Nanobody substitutions against a bacterial SRPBCC family protein

The target is a bacterial SRPBCC family protein: MSPIKITRTINSPANIVFNTVADISQFSEAIPHITKVEFLTDQKSGVGTRFIETRLMRGKEASTELEVTEYVENERIRLVTDNHGSVWDTVFTVSQQGEKTELVMIMDSKPYKLIPKLTYPLIKGIIAKAVESDMDSVKQFCEQKVSD

The starting nanobody, numbered sequentially rather than by an antibody scheme: EVQLVESGGGVVQPGGSLRLSCAASGFTLSRYHMYWYRQAAGIERELIAAIDMRGNTIYVDSVKGRFTISRDNSENTMYLQMNSLRAEDTGLYYCARKRRVRSGETLDRDNLKSWGQGTLVTVSS

Co-folded model of the target and the binder:
Amino acid sequence: MSPIKITRTINSPANIVFNTVADISQFSEAIPHITKVEFLTDQKSGVGTRFIETRLMRGKEASTELEVTEYVENERIRLVTDNHGSVWDTVFTVSQQGEKTELVMIMDSKPYKLIPKLTYPLIKGIIAKAVESDMDSVKQFCEQKVSD
Amino acid sequence: EVQLVESGGGVVQPGGSLRLSCAASGFTLSRYHMYWYRQAAGIERELIAAIDMRGNTIYVDSVKGRFTISRDNSENTMYLQMNSLRAEDTGLYYCARKRRVRSGETLDRDNLKSWGQGTLVTVSS
């Protein structure tokens, strides 16, 4: 189905923006809704890193296991999760645009079980709103780092 | 040294109001994401409200419309105004700060926040 695509222009260098989204601990610091991170691998970054992220979603905590499947320093990170009968695939891409950075997030969902296939249209708006909020938090975090 | 001190708890009738305070020392409160949690007996702490560095607020559904988080930067203090209190609001209320990730540090598990000691709210029925 159609992916969620969100773009922000951030007044911060690309390396700061990339590290905010690609360093799992910095991402959790930047996002108020993320309440816990637990690494499942000894490595903490790069392809093959696996971790559990706990988020507040509409008054409930929900935990999701993620794996880093692509990592290109200062350019791109891809994370994949299999959650409730759907495969979720998220890519962050950064590019320097003069003194600013363009951050693009693309999130795709591939449901493979019947219930998620039927419920995806209902939840897509909720998920899109949550990731819009995440992208705003990243922007604010990066821009406050620069002004410090 | 980072410290958080909660106050303002007490005993109140259902439908009543309380205002909790979270006084911060050792850091500038407005530079962090700040949180209110509560813990009822035998239950894990649950997030109830948050305020981000720009002042945007987040509430769980069970308190939305009844509780208001705010801060006073000149006093380095965060508040939780609790209205229309219910018996299920009884618990120990904590404020917390999002923990800062130091250079080279990797956070693991529940080390994302610093905690105060808590203030008890009892809503008697």
């Amino acid at each position: 189905m159609s992916p969620i695509k969100i773009t922000r222009t951030i007044n911060s260098p690309a390396n700061i923006v990339f590290n905010t989204v690609a360093d799992i601990s910095q991402f959790s610091e930047a996002i108020p809704h993320i309440t816990k991170v637990e690494f499942l691998t000894d490595q903490k970054s790069g392809v093959g890193t696996r971790f559990i992220e706990t988020r507040l979603m509409r008054g409930k905590e929900a935990s999701t296991e993620l794996e880093v499947t692509e990592y290109v320093e200062n350019e791109r990170i891809r994370l994949v999760t299999d959650n409730h009968g759907s495969v979720w695939d998220t890519v962050f891409t950064v590019s320097q645009q003069g003194e600013k950075t363009e951050l693009v997030m693309i999130m795709d969902s591939k449901p493979y079980k019947l219930i998620p296939k039927l419920t995806y249209p209902l939840i897509k708006g909720i998920i899109a709103k949550a990731v819009e909020s995440d992208m705003d938090s990243v922007k604010q975090f990066c821009e406050q780092k620069v002004s410090d | 040294e980072v410290q958080l001190v909660e106050s303002g708890g007490g005993v109140v009738q259902p439908g009543g109001s309380l205002r909790l305070s979270c006084a911060a020392s050792g850091f500038t409160l407005s530079r962090y994401h700040m949180y209110w949690y509560r813990q009822a007996a035998g239950i894990e702490r649950e997030l109830i409200a948050a305020i981000d560095m720009r002042g945007n607020t987040i509430y769980v559904d069970s308190v939305k419309g009844r509780f208001t988080i705010s801060r006073d930067n000149s006093e380095n203090t965060m508040y939780l105004q609790m209205n229309s209190l219910r018996a299920e609001d009884t618990g120990l209320y904590y404020c917390a700060r999002k923990r800062r990730v130091r250079s080279g540090e990797t956070l693991d598990r529940d080390n994302l926040k610093s905690w105060g000691q808590g203030t008890l709210v009892t809503v008697s029925s």

All structures and outcomes here are computed predictions that no experiment has verified.

Binder Asn56, in CDR2, has no lasting contact with the target. Is predicted binding worse or better with Asn56Glu? Worse, so the starting design stays. The variant cannot be placed reliably on the target, and the contacts offer no explanation.

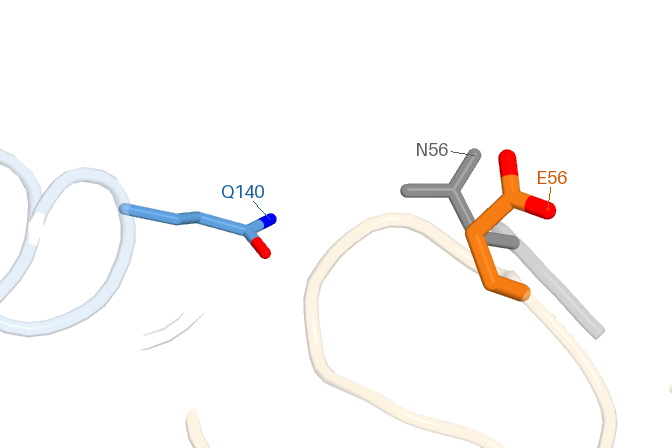
Asn56Glu near target Gln140, with the old side chain gray, the new one orange and target residues blue. Here and below, any dashes link polar atoms that lie close in one sampled model; the text follows the consensus of the predictions, so the two can differ.

Binder Tyr35 hydrogen-bonds to the backbone of target Pro32, Val101 rests against target Ser25 and Glu29, and Arg109 pairs backbones with target Val37. Which is predicted to bind more tightly, a variant with Tyr35Phe, Val101Lys and Arg109Lys or the best design so far? The best design so far. The variant's placement is uncertain, though losing the tyrosine hydroxyl may contribute.

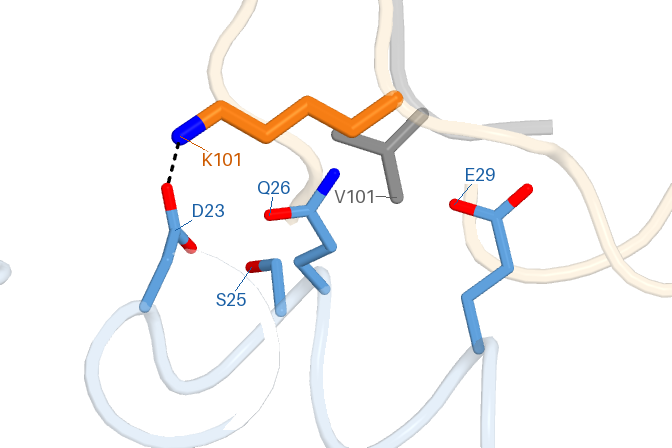
Val101Lys with target Asp23, Ser25, Gln26 and Glu29.

Binder His33 hydrogen-bonds to the backbone of target Ala30, Arg100 grazes target Glu29, and Leu107 lies against target Ser25. Would His33Tyr, Arg100Leu and Leu107Ile change predicted binding? Yes, it weakens. No clear arrangement emerges, but tyrosine may be too long to reproduce the histidine's bond.

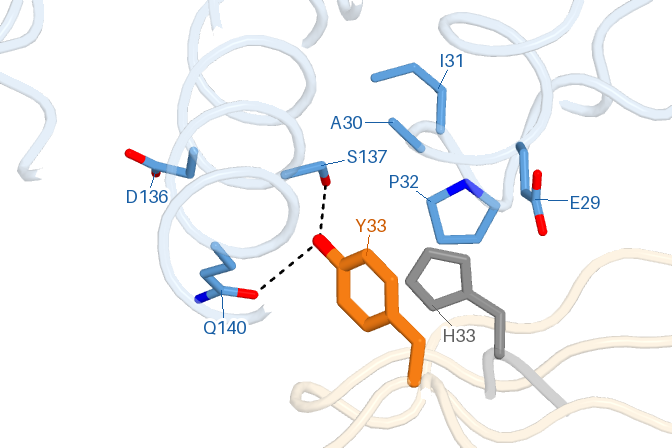
His33Tyr with target Ala30, Pro32 and neighboring residues.

Binder Met53 meets target Phe141, Ile58 covers target Pro32 and His33, and Arg109 bonds to target Val37. Is modelled binding worse or better with Met53Ile, Ile58Val and Arg109Glu? Worse. The new contacts are uncertain, but the shorter CDR2 side chains may fit more loosely.

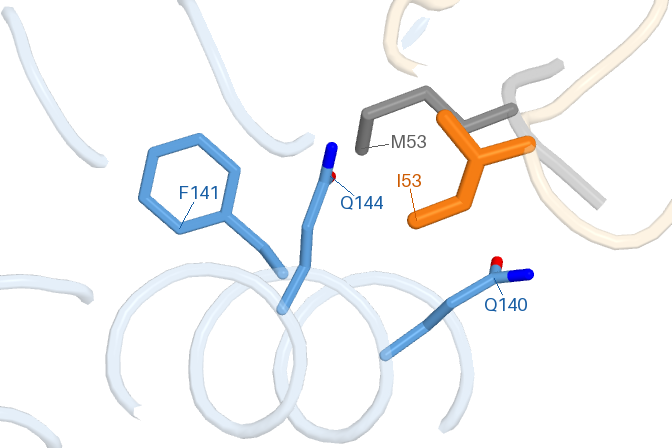
Met53Ile with target Gln140, Phe141 and Gln144.

Met53Trp, Leu107Gly and Asp110Trp replace binder residues that touch target Phe141, Ser25 and, faintly, Lys36, respectively. Does this variant or the best design so far bind more tightly in the prediction? The best design so far. The variant has no dependable placement; added bulk and a more flexible CDR3 could both interfere.

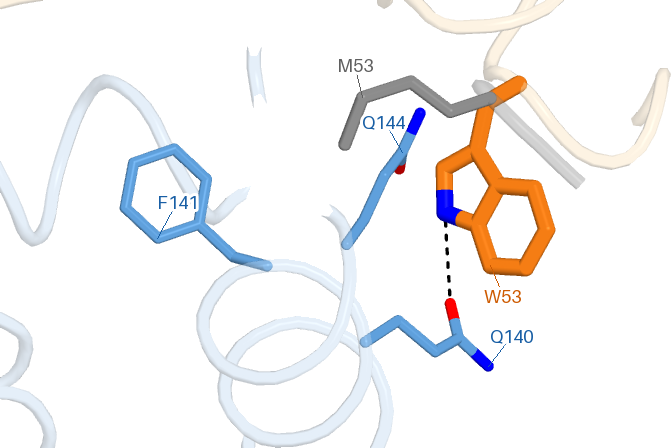
Met53Trp with target Gln140, Phe141 and Gln144.

Would Asp110Asn alone, at the binder's faint contact with target Lys36, alter expected binding? Yes, it becomes weaker. The modelled complex is unreliable, but a neutral amide would give up any charge attraction to the lysine.

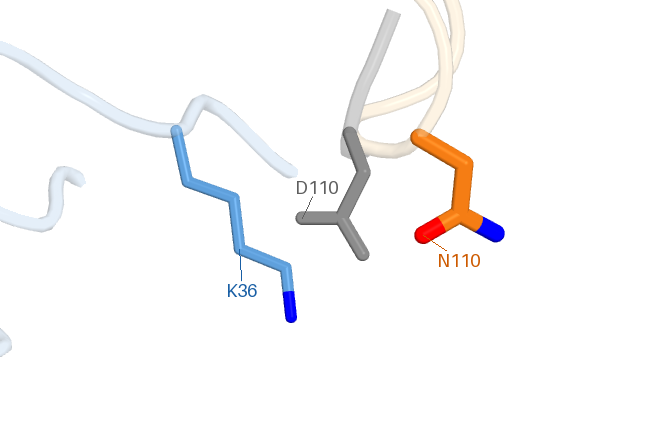
Asp110Asn beside target Lys36, with the variant overlaid on the earlier design's pose.

Binder Asp52 sits against target Pro32, Asn56 has no steady partner, and Asp108 hydrogen-bonds to the backbone of target Phe39. Is predicted binding worse or better with Asp52Ala, Asn56Glu and Asp108Ser? Far better, and all three are carried forward. Ala52 keeps the Pro32 contact, Glu56 brushes target His33, Ser108 brushes target Val37, and binder Asp61 gains a backbone hydrogen bond with target Gly59. Alanine plausibly suits the nonpolar proline ring better than a carboxylate does. No single substitution can take the credit, although Asn56Glu was unfavorable alone.

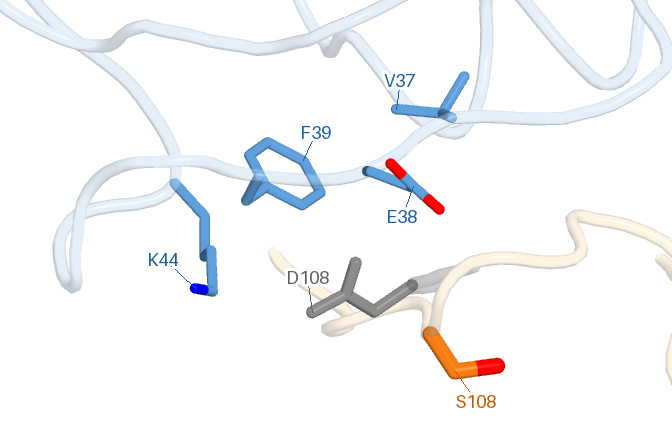
Asp108Ser with target Val37, Glu38, Phe39 and Lys44.

Binder Arg54 lies against Gln140 in a target helix. Compare the Arg54Thr variant with the best design so far: which is predicted to bind more tightly? The best design so far, by a wide margin. The variant's position is unresolved; threonine, branched close to the backbone, may fit this part of CDR2 poorly.

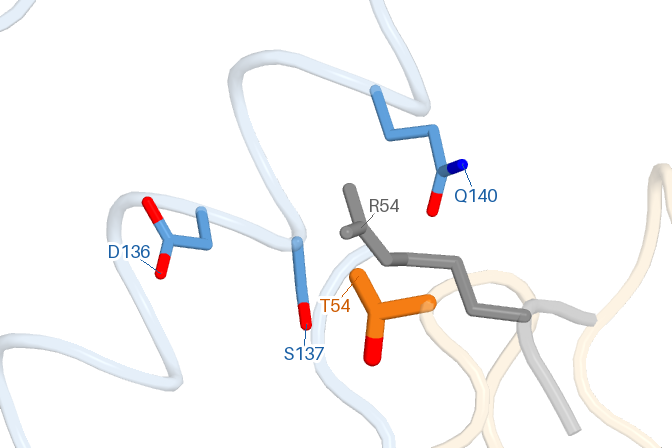
Arg54Thr with target Asp136, Ser137 and Gln140.

Binder Val101 touches target Ser25 and bonds through its backbone to target Glu29, Thr106 meets target Lys44, and Arg109 now only skims target Val37. Would Val101Thr, Thr106Leu and Arg109Ser change modelled binding? Yes, it is much weaker. Leu106 still meets Lys44, but Thr101 only grazes target Ser25 and Gln26, and Ser109 scarcely reaches target Lys36. Binder Ser103 also loses its hydrogen bond to target Asp23, suggesting that CDR3 loosens along this helix.

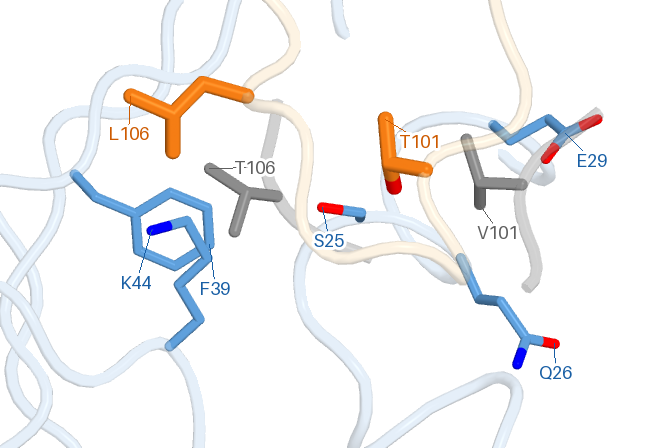
Val101Thr and Thr106Leu with target Ser25, Gln26, Glu29, Phe39 and Lys44.

Binder Tyr35, in CDR1, still hydrogen-bonds to the backbone of target Pro32. Is predicted binding worse or better with Tyr35Trp? Far worse. Trp35 leans on target Thr35 and binder Leu107 reaches target Lys36, but the hydrogen bond is gone. Extra packing apparently cannot replace a well-placed hydroxyl.

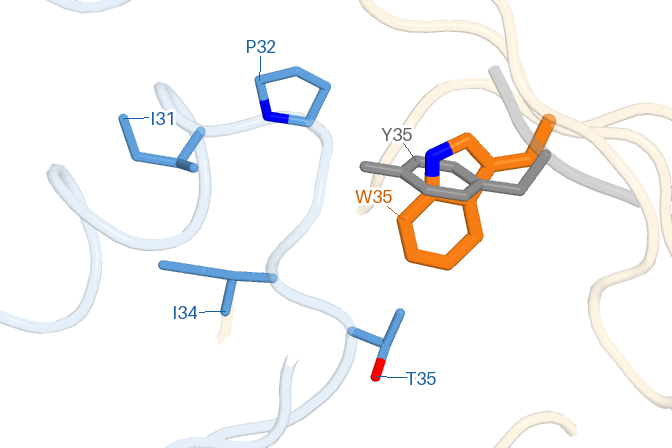
Tyr35Trp with target Ile31, Pro32, Ile34 and Thr35.

Binder Lys113, late in CDR3, makes no persistent target contact. Which is expected to bind more tightly, the Lys113Tyr variant or the best design so far? The variant, so Tyr113 is kept. It hydrogen-bonds to the backbone of target Thr35, probably adding an anchor on the strand. Elsewhere, binder Arg100 settles against target Gln26, near the like-charged Lys145, and binder Leu107 meets target Val37, while the bonds from binder Val101 and Ser103 to target Glu29 and Asp23 disappear.

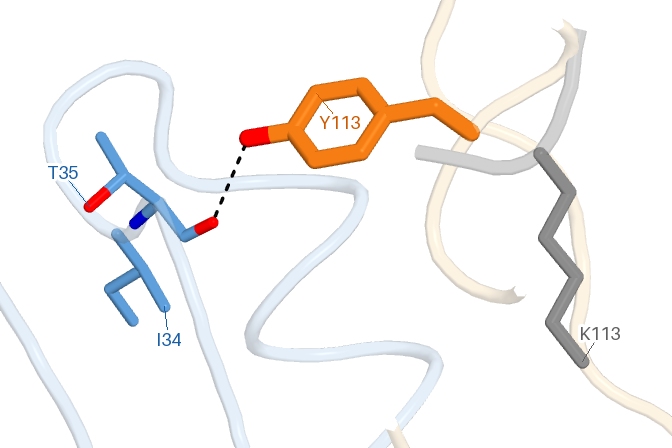
Lys113Tyr with target Ile34 and Thr35.

Binder Arg31 contacts target Gln144 and forms a salt bridge with target Asp148, while Tyr35 and Tyr113 bond to the target's backbone. Would Arg31Gln, Tyr35Leu and Tyr113Phe affect predicted binding? Yes, it is far weaker. No trustworthy complex emerges, perhaps because the charge and both hydroxyls are removed together.

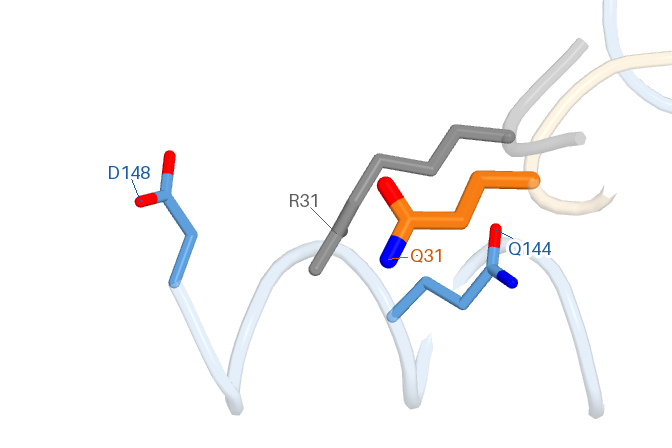
Arg31Gln with target Gln144 and Asp148.

Binder Tyr59 grazes target Leu56 and Gly59, while Arg100 and Arg109 form salt bridges with target Glu29 and Glu61, respectively. Is computed binding worse or better with Tyr59Phe, Arg100Leu and Arg109Tyr? Much worse. Phe59 keeps the same light contacts, but Leu100 hardly reaches Glu29 and Tyr109 has no stable partner. The lost salt bridges are a likely cause.

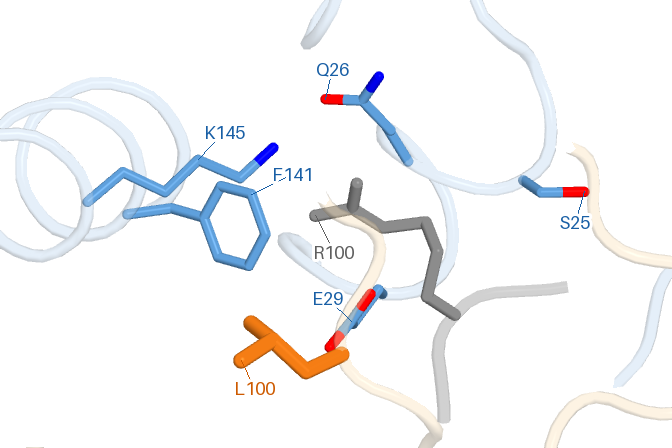
Arg100Leu with target Ser25, Gln26, Glu29, Phe141 and Lys145.

Binder Arg54 touches target Gln140, Val101 touches target Ser25, and Arg109 contacts target Lys36 and Glu61. Between a variant with Arg54Asp, Val101Ser and Arg109Ser and the best design so far, which is predicted to bind more tightly? The variant, and all three substitutions are retained. Asp54 only brushes Gln140, but Ser101 hydrogen-bonds to target Glu29 through its hydroxyl and to target Glu29 and Lys145 through its backbone. The Ser109 backbone bonds to target Ser25. Binder Arg100 trades its Glu29 salt bridge and its closeness to Lys145 for a hydrogen bond to target Gln144, and joins binder Met53 against target Phe141. A small polar residue at 101 may let CDR3 reseat between the helices, though its effect is not isolated. Arg109Ser also appeared in a much poorer variant, so context seems to matter.

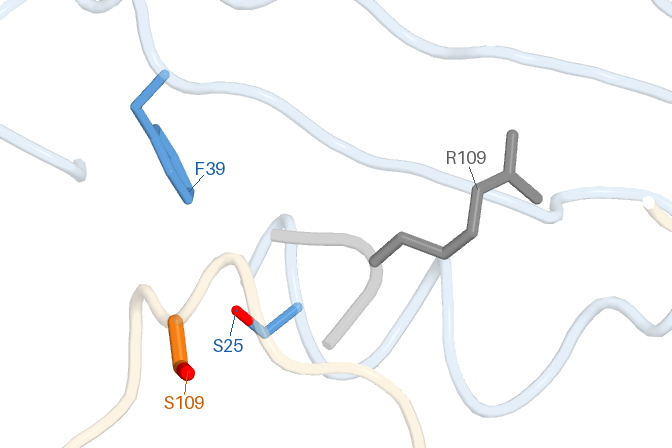
Arg109Ser with target Ser25 and Phe39, with the old binder overlaid on the new pose.

Would Ser101Leu, replacing the binder serine bonded to target Glu29 and Lys145, change expected binding? Yes, it weakens. Leu101 rests on target Ser25 without those bonds, and binder Arg100 loses target Phe141 and Gln144. Binder Lys98 gains contact with target Ser28, and Leu107 with target Ile24 and Val37, but this seems not to repay the lost polar network.

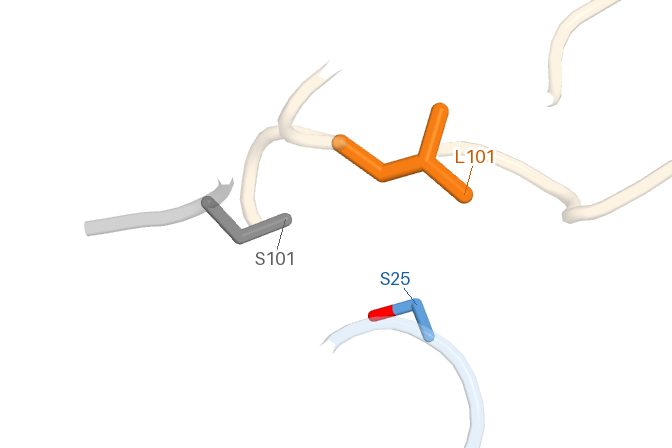
Ser101Leu beside target Ser25, with the old binder overlaid on the new pose.

Binder Tyr35 bonds to target Pro32, Glu56 lightly touches target His33 and Ser133, and Arg102 has no regular contact. Is predicted binding worse or better with Tyr35Arg, Glu56Asn and Arg102Asn? Far worse. The new contacts cannot be assigned, but every variant lacking Tyr35 has fallen behind, which points toward its hydrogen bond.

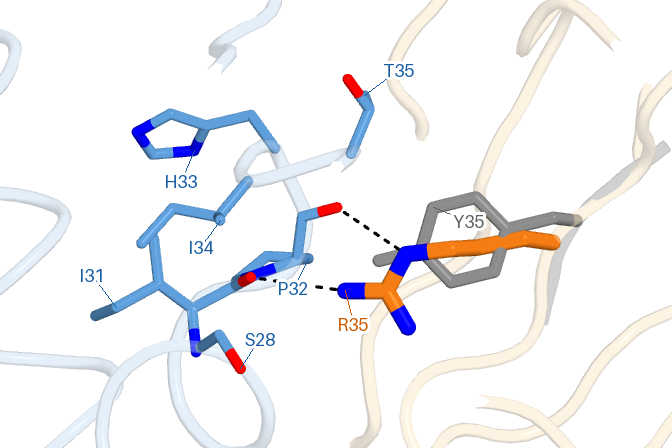
Tyr35Arg with target Ser28 and Ile31 through Thr35.

Binder His33 bonds to the backbone of target Ala30, Met53 lies against target Gln140 and Phe141, and Lys98 bonds to the backbones of target Ser28, Ile31 and Ile34. Which is modelled to bind more tightly, a variant with His33Phe, Met53Arg and Lys98Arg or the best design so far? The best design so far, by a large margin. The variant finds no convincing placement. Phenylalanine cannot make the histidine's bond, and arginine's flat tip may not fit where lysine's compact amine does.

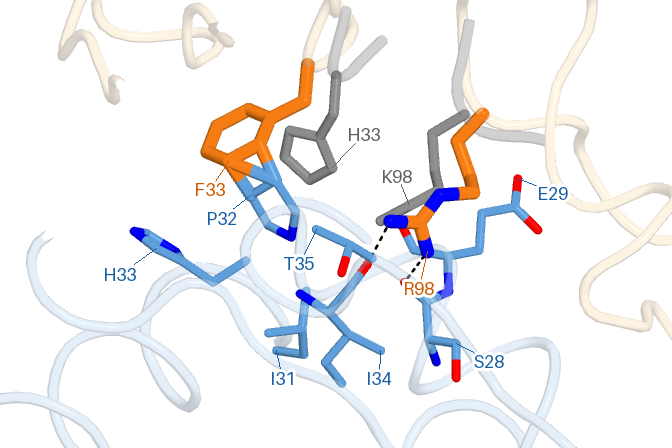
Lys98Arg and His33Phe with target Ser28, Glu29 and Ile31 through Thr35.

The best design overall carries Asp52Ala, Arg54Asp, Asn56Glu, Val101Ser, Asp108Ser, Arg109Ser and Lys113Tyr, and is predicted to bind far better than the start, with a confidently modelled interface: EVQLVESGGGVVQPGGSLRLSCAASGFTLSRYHMYWYRQAAGIERELIAAIAMDGETIYVDSVKGRFTISRDNSENTMYLQMNSLRAEDTGLYYCARKRRSRSGETLSSDNLYSWGQGTLVTVSS

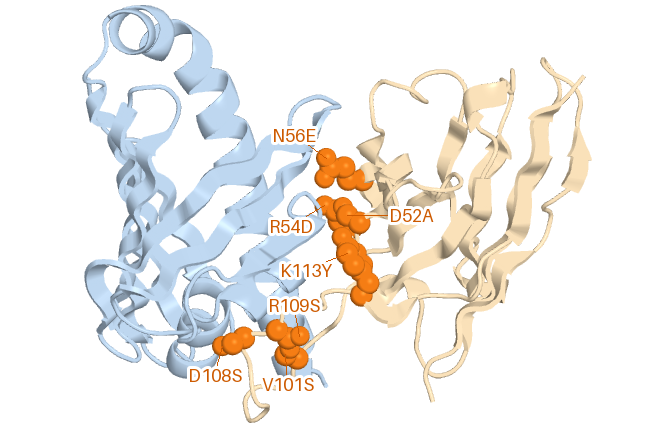
The final complex, with the target pale blue, the binder pale orange and side chains that differ from the start as orange spheres.

The predictions favor a binder that hydrogen-bonds to the target's backbone from Ser28 to Thr35, using histidine at binder position 33, lysine at 98 and tyrosines at 35 and 113. Single substitutions support the tyrosines most directly. Around these, the favored design has nonpolar side chains: Ala52 and Ile58 on target Pro32, and Met53 on target Phe141. Toward the helices, the predictions favor a small polar serine at binder position 101 for target Glu29, and arginines at 31 and 100 for target Gln144 and Asp148.

They disfavor replacing binder Tyr35, or placing leucine at 101, threonine at 54 or asparagine at 110. Binder Asp54, Glu56, Ser108 and Ser109 are supported only in combination, so they are best kept with the substitutions that accompanied them.